The starting design was a 68-residue minibinder that lay with its second and third helices against the target, a DUF4258 domain-containing protein from Methanothrix.

Target sequence: MSESPCPFSLQESLFGFKRSPFMPEELIRAMRSLILQGRIAFTDHARIRMFERCIESNAVIDLILKGEIIERYTESTPCPSALILGPIENHACHVVAALCRDRVKIITVYWPDEEEWLDSRKRRCK

Starting binder sequence: PPTFAELMREAEIVRRIVETASPPVSSRAVRRFDDMMDDFLAAGAGSGEERARVVELMMEGEEVLDAQ

Modelled complex:
């Protein structure tokens, strides 16, 4: 597992036995820091989904700044990522964002399927 | 929405198309697969580990499209 040169580098840990222990608070704080510096990118996939769903870039930015992580994908390479929940125009929205070396990368944005999510936070048992 | 197993089988097919077909064909295949992955995530499907793998595949697909 390679080290990241971003602010959350594993070299900042005094105990090397924990390789990527991103608590939700640490991950979202790092993402917000980069976003406030203007270090955000949207993938082509995300841009297409946002266009189809009438979602503006500023709405996604606000969602990350005010929302909450409801799932973490710390095993994802090349960058750890998270599912973030927040409102867009009074509807619950999901944003998948990755904390990459020098920026937050928006991977996709979607309206959670109401039949499959309880309050947009918890997957229903089937 | 597709199951995780269906996504993994489709990922293998798309990988082969990217290796062998021209960019218009390979790009369409990657975009179609992106839609399937998006549907999977929106439906809340899969375990946390499976969803993490899908997110990883989405990032890999973007790198393939960028290289073309």
């Amino acid at each position: 597992m390679s080290e990241s040169p971003c602010p959350f580098s594993l070299q900042e840990s005094l105990f090397g036995f924990k390789r990527s222990p991103f608590m939700p608070e640490e991950l979202i704080r790092a993402m917000r820091s980069l976003i406030l510096q203007g270090r955000i990118a949207f993938t082509d996939h995300a841009r297409i989904r946002m266009f189809e769903r009438c979602i503006e870039s500023n709405a996604v930015i606000d969602l990350i700044l005010k929302g909450e992580i409801i799932e973490r994908y710390t095993e994802s390479t090349p960058c750890p990522s998270a599912l973030i929940l927040g409102p867009i125009e009074n509807h619950a929205c999901h944003v998948v964002a990755a904390l990459c070396r020098d920026r937050v990368k928006i991977i996709t944005v979607y309206w959670p399927d109401e039949e499959e999510w309880l309050d947009s936070r918890k997957r229903r048992c089937k | 929405p597709p199951t995780f197993a269906e996504l993994m089988r489709e990922a293998e097919i798309v990988r082969r198309i990217v290796e062998t077909a021209s960019p218009p064909v390979s790009s369409r295949a990657v975009r179609r697969f992106d839609d399937m992955m998006d549907d999977f995530l929106a439906a809340g499907a899969g375990s946390g580990e499976e969803r993490a793998r899908v997110v990883e595949l989405m990032m890999e697909g973007e790198e393939v499209l960028d290289a073309q």

All structures and outcomes here were computed, and none was checked by experiment.

On binder helix 2, D35 and D38 paired with target R49 and R53, while L41 and A42 rested on target Y110. On helix 3, R51 paired with target E71, and V55, M58 and M59 covered a largely hydrophobic patch that included target Y73, P78, V96 and I107. Each variant was made from and compared with the best design so far, called the template.

## R51W and M58E

Binder R51 formed a salt bridge with target E71 and lay against W117 and R123, while binder M58 touched target H45, I107 and T108. Swapping them for tryptophan and glutamate was predicted to weaken binding. W51 reached target Y73, L83 and Y110 but gave up the salt bridge, and E58 put a charge beside hydrophobic target I107. Either change could have been responsible.

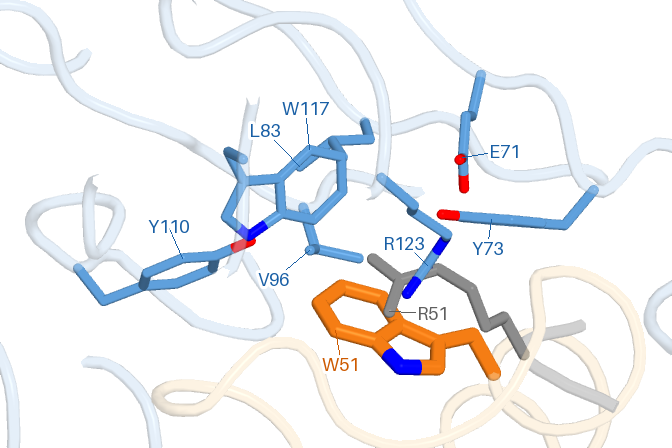
R51W near target E71, Y73 and W117, with the old side chain gray, the new one orange and target residues blue. Throughout, dashed lines are the polar contacts of just the one model drawn; a bond that most other predictions lack is treated as absent in the text.

## E49D

Binder E49, on helix 3, had no lasting contact with the target. Shortening it to aspartate left the prediction about level. D49 also stayed off the interface and kept the charge, which probably explains the indifference.

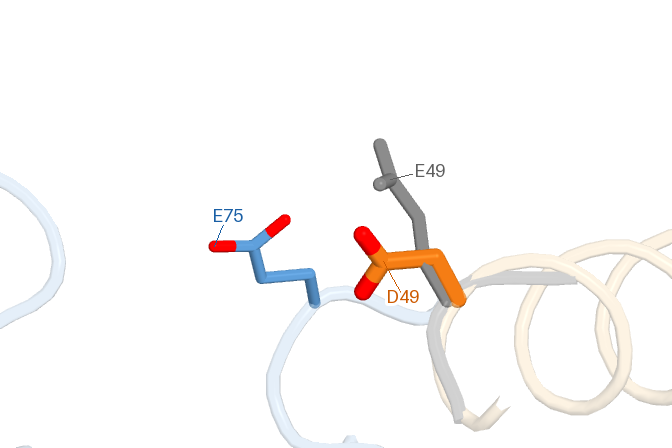
E49D with target E75.

## D38E

This swap lengthened binder D38, which hydrogen-bonded to target H45 and T108, leaned on R49 and paired with R53. The variant came out ahead in the prediction and became the template. E38 kept those partners, added a salt bridge to target R49 and touched Y110. The extra methylene probably let the carboxylate settle better among the arginines. Elsewhere, binder R31 now paired with target D44, and binder D66 with target K105.

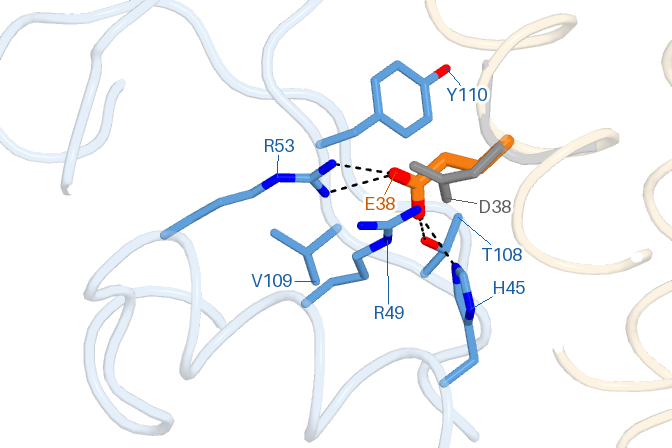
D38E among target H45, R49, R53, T108 and Y110.

## E56Q

Binder E56 touched target S76 and hydrogen-bonded to the backbone of T77. Replacing it with glutamine was predicted to be harmless, though no gain, so the template stood. Q56 still hydrogen-bonded to target T77, suggesting that this loop did not need a charged partner.

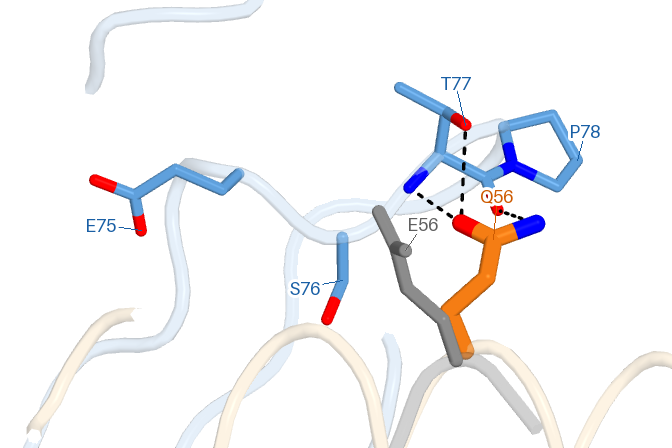
E56Q beside target S76, T77 and P78.

## L41A and L65Q

Binder L41, which rested on target Y110, became alanine, and binder L65, which grazed target D44, became glutamine. The variant was predicted to bind far more weakly. A41 still met target Y110, Q65 had no stable partner, and binder E38 and M58 lost their packing against target H45. The leucines may have helped to seat the helices, but their effects could not be separated.

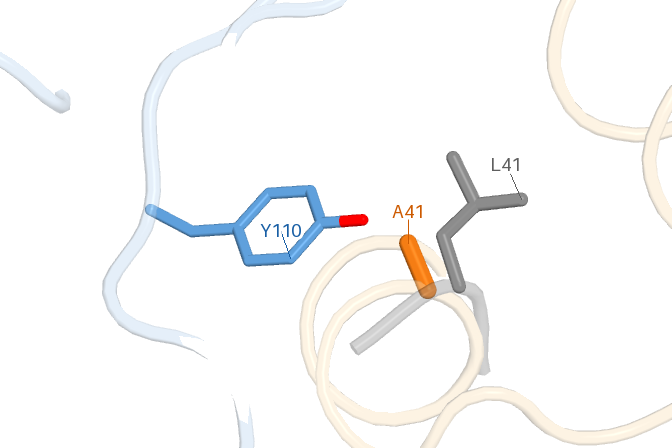
L41A next to target Y110.

## A43S

Binder A43 sat at the end of helix 2, only brushing target D113, E116 and W117. Serine there came out behind in the prediction. S43 still brushed target E116 and W117, while binder R51, M58 and D66 lost contacts farther away. The local contacts offered no clear explanation.

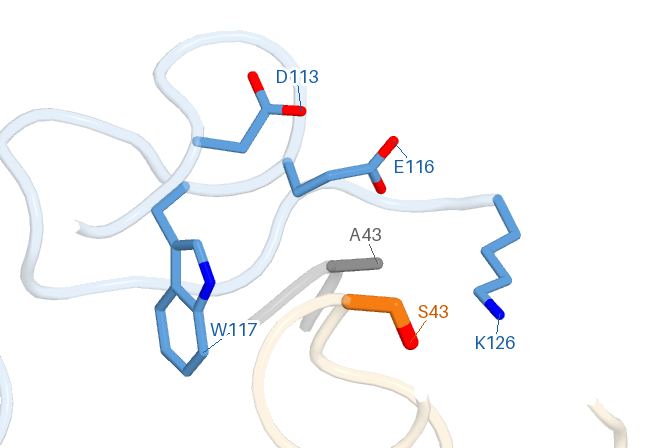
A43S near target D113, E116 and W117.

## A42I and G48V

Binder A42 lay on target Y110 and made backbone hydrogen bonds to D113 and W117, while binder G48 scarcely reached target Y73. Enlarging them to isoleucine and valine made little difference to predicted binding, and neither swap was kept. V48 settled against target E71 and Y73, but I42 lost the bond to target W117, and binder R31 parted from target D44. Gains and losses may have cancelled.

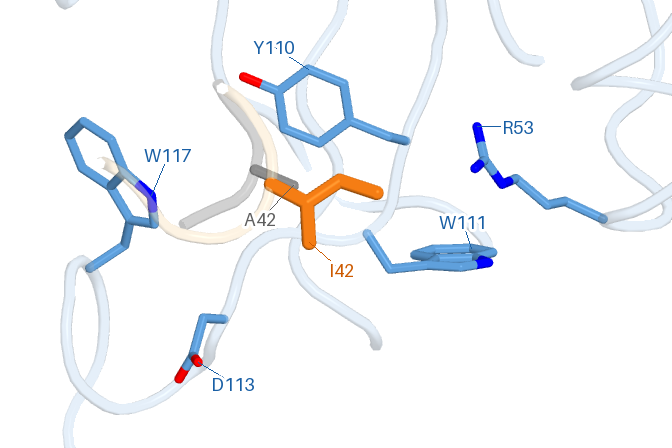
A42I among target Y110, D113 and W117.

## R31L and L41D

Leucine replaced binder R31, the partner of target D44, and aspartate replaced binder L41, which lay on target Y110. Together the swaps were predicted to be very harmful. The binder took a different pose, with L31 against target P78, A98, K105 and I107, and D41 without a lasting contact. Removing a salt bridge while putting a charge beside an aromatic ring plausibly made the original pose less favorable.

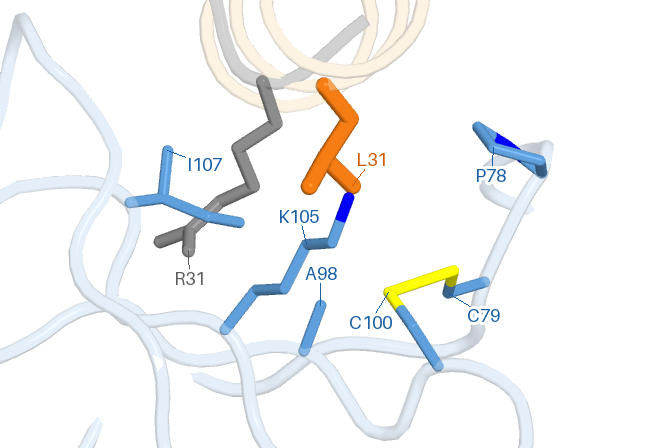
R31L near target P78, A98, K105 and I107, with the old binder laid onto the new pose.

## E62I and D66S

Binder E62 touched target T43 and hydrogen-bonded to the backbone of D44, and binder D66 paired with target K105. With isoleucine and serine in their places, the variant fell far behind in the prediction. I62 lay against target T43 and I107, but its side chain could not accept a hydrogen bond, and S66 had no steady partner. Nonpolar packing apparently did not make up for the lost polar contacts.

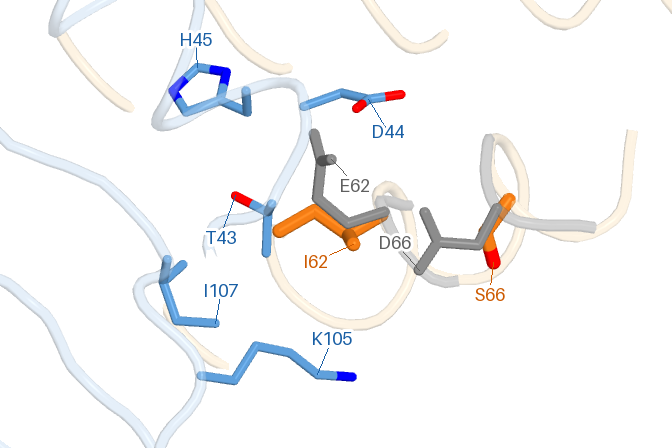
E62I and D66S with target T43, D44, K105 and I107.

## L41V and E62T

This variant put valine at binder L41, beside target Y110, and threonine at binder E62, beside target T43 and D44. The pair was predicted to diminish binding. The pose shifted, V41 met target Y73 instead, and T62 hardly reached target T43. Both shorter side chains may have lacked the reach of the originals, though neither was tested alone.

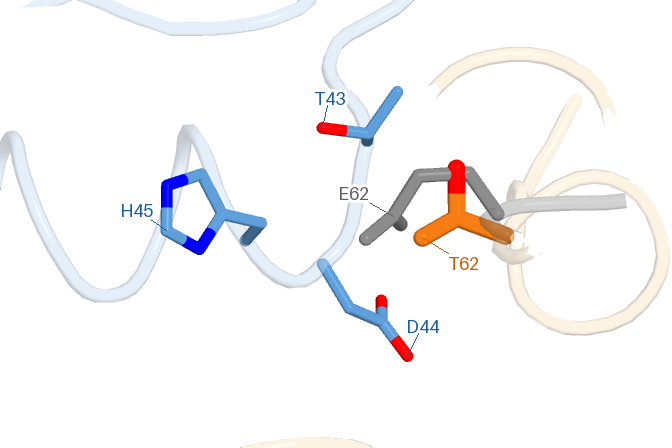
E62T near target T43, D44 and H45.

## L65F

Binder L65, in only glancing contact with target D44, became phenylalanine. Predicted binding weakened. F65 found no stable partner, binder R31 let go of target D44, and binder E38 lost its salt bridge to target R49. The ring may have acted indirectly, by altering how the helices sat.

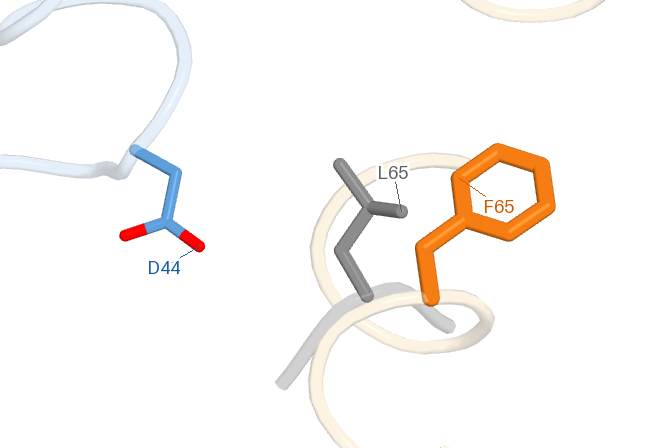
L65F beside target D44.

## R51L and E63L

Binder R51 paired with target E71 and lay against W117, whereas binder E63 only skimmed target K105. Turning both into leucine was predicted to be harmful. L51 touched target Y73 and R123, and L63 made no lasting contact. As with R51W, losing the salt bridge to target E71 was a plausible cost, but a second swap again clouded the cause.

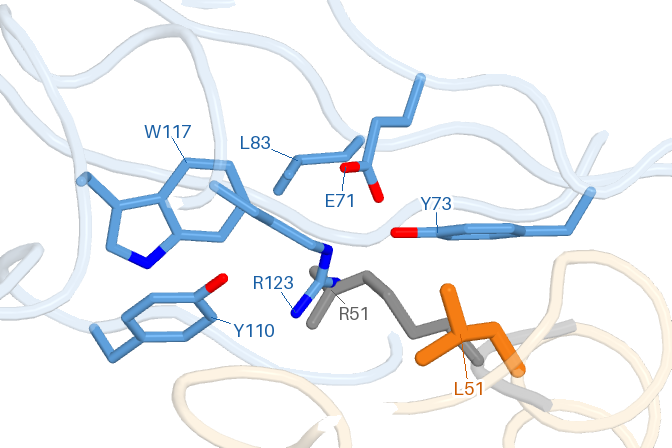
R51L among target E71, Y73, W117 and R123.

## E56Y

Tyrosine replaced binder E56, which lay along target S76 and T77. The prediction was essentially unchanged, and the template stayed. Y56 rested on target T77 and P78 without the old hydrogen bond, so packing seemed an adequate substitute here. Binder A42 also lost its backbone bond to target D113, at no evident net cost.

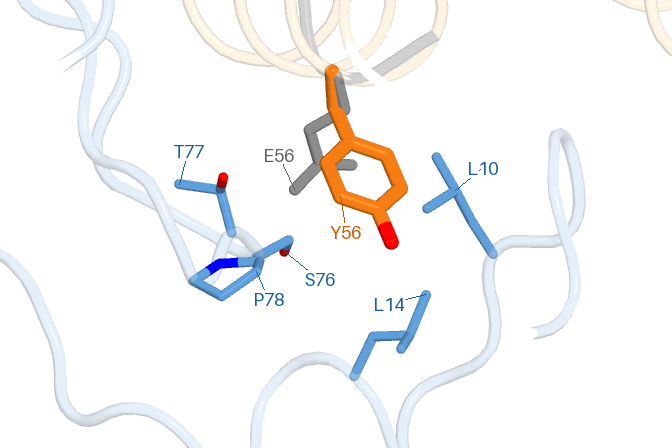
E56Y near target S76, T77 and P78, with the old binder laid onto the new pose.

## D35Q

Binder D35 formed a salt bridge with target R49. A swap to glutamine came out about even in the prediction and was not carried forward. Q35 hydrogen-bonded to the same arginine, suggesting that a neutral polar partner was enough, even though binder E38 also lost its salt bridge to that residue.

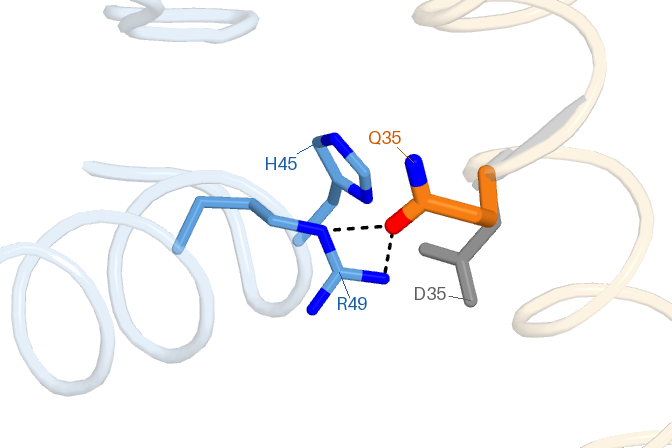
D35Q with target H45 and R49, the old binder laid onto the new pose.

## E63W

Binder E63, which only just reached target K105, became tryptophan. This swap was predicted to weaken binding greatly. W63 made no steady contact, and the salt bridges from binder R31 and D66 to target D44 and K105 disappeared. Lost charge or added bulk may have unsettled this end of the interface, but the contacts did not explain so large an effect.

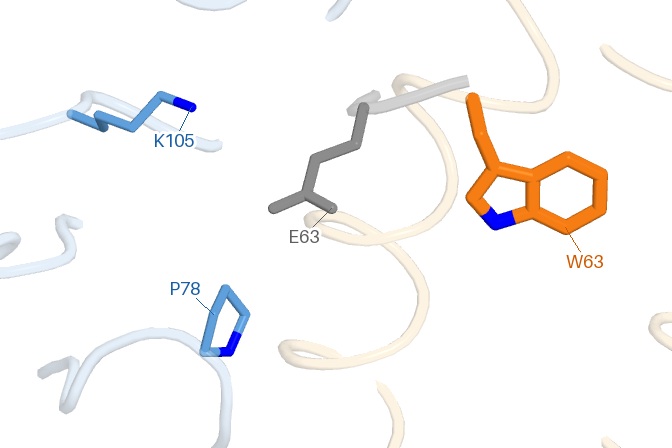
E63W near target P78 and K105.

## D34N and E49P

Binder D34, which lay against target H45, became asparagine, and binder E49, which was off the interface, became proline. The variant was predicted to bind more tightly, and both swaps joined E38 in the template. N34 still touched target H45, and P49 had no steady partner. The backbone of binder G46 bonded to target R123, while binder D66 parted from target K105. Proline may have steadied the start of helix 3, or asparagine may have eased repulsion among the acids of helix 2. Neither swap was isolated.

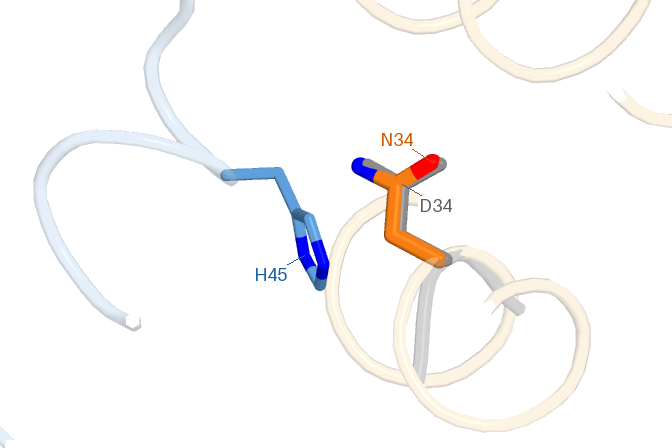
D34N beside target H45.

## R15M

Binder R15 sat on helix 1, away from the target. Methionine there was predicted to be harmless but brought no advantage, so it was not kept. M15 likewise made no contact, as might be expected so far from the interface.

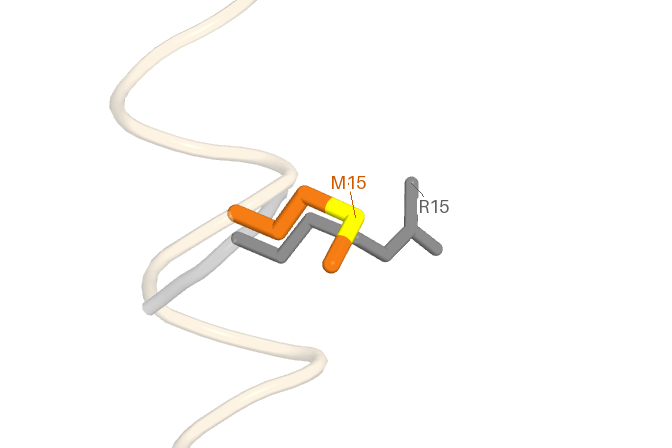
R15M, with no target residue close enough to be drawn.

## A43I and E62L

Isoleucine replaced binder A43, which brushed target E116 and W117, and leucine replaced binder E62, which touched target T43 and bonded to the D44 backbone. The variant came out far behind in the prediction. It could not be placed reliably on the target, so no new contacts could be read. Crowding at position 43 or loss of the hydrogen bond at 62 could have contributed.

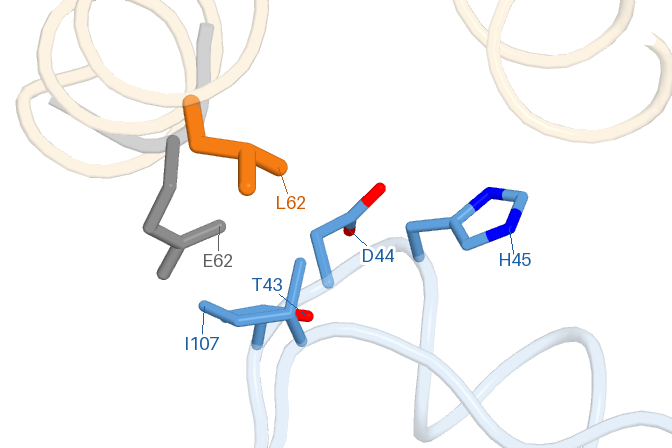
E62L near target T43, D44, H45 and I107, with the variant laid onto the earlier design's pose.

## The final design

The best design carried D34N, D38E and E49P. It came out far ahead of the start in the prediction, with a confidently modelled interface.

Final binder sequence: PPTFAELMREAEIVRRIVETASPPVSSRAVRRFNDMMEDFLAAGAGSGPERARVVELMMEGEEVLDAQ

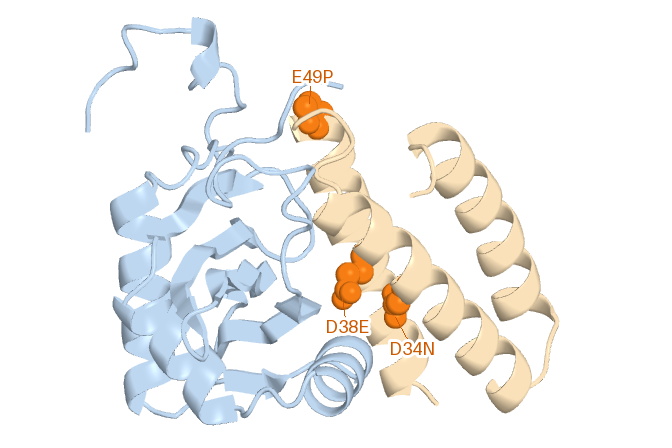
The final complex, with the target pale blue, the binder pale orange and the side chains that differ from the start as orange spheres.

## What this target wants

The predictions favored glutamate at binder position 38, long enough to engage target H45, R49, R53, T108 and Y110. This was the only gain traced to a single swap. Binder N34 and P49 were favored as a pair. Binder V55, M58 and M59 supplied hydrophobic cover for target Y73, P78, V96 and I107, although only M58 was ever varied.

On either side of that patch, the predictions favored binder R51 opposite target E71 and binder E62 at the backbone of target D44. They also preferred leucine at binder position 41, although its contact with target Y110 did not persist in the final design. All three preferences rested on paired swaps. Binder position 35 tolerated glutamine, and 56 took glutamine or tyrosine.

The predictions argued against nonpolar or short side chains at binder position 62 and, less certainly, against acids at 41 or 58. Lightly touching positions were not free to change either: binder A43S, E63W and L65F were each predicted to be harmful alone, and neither aromatic ring found a partner on the target.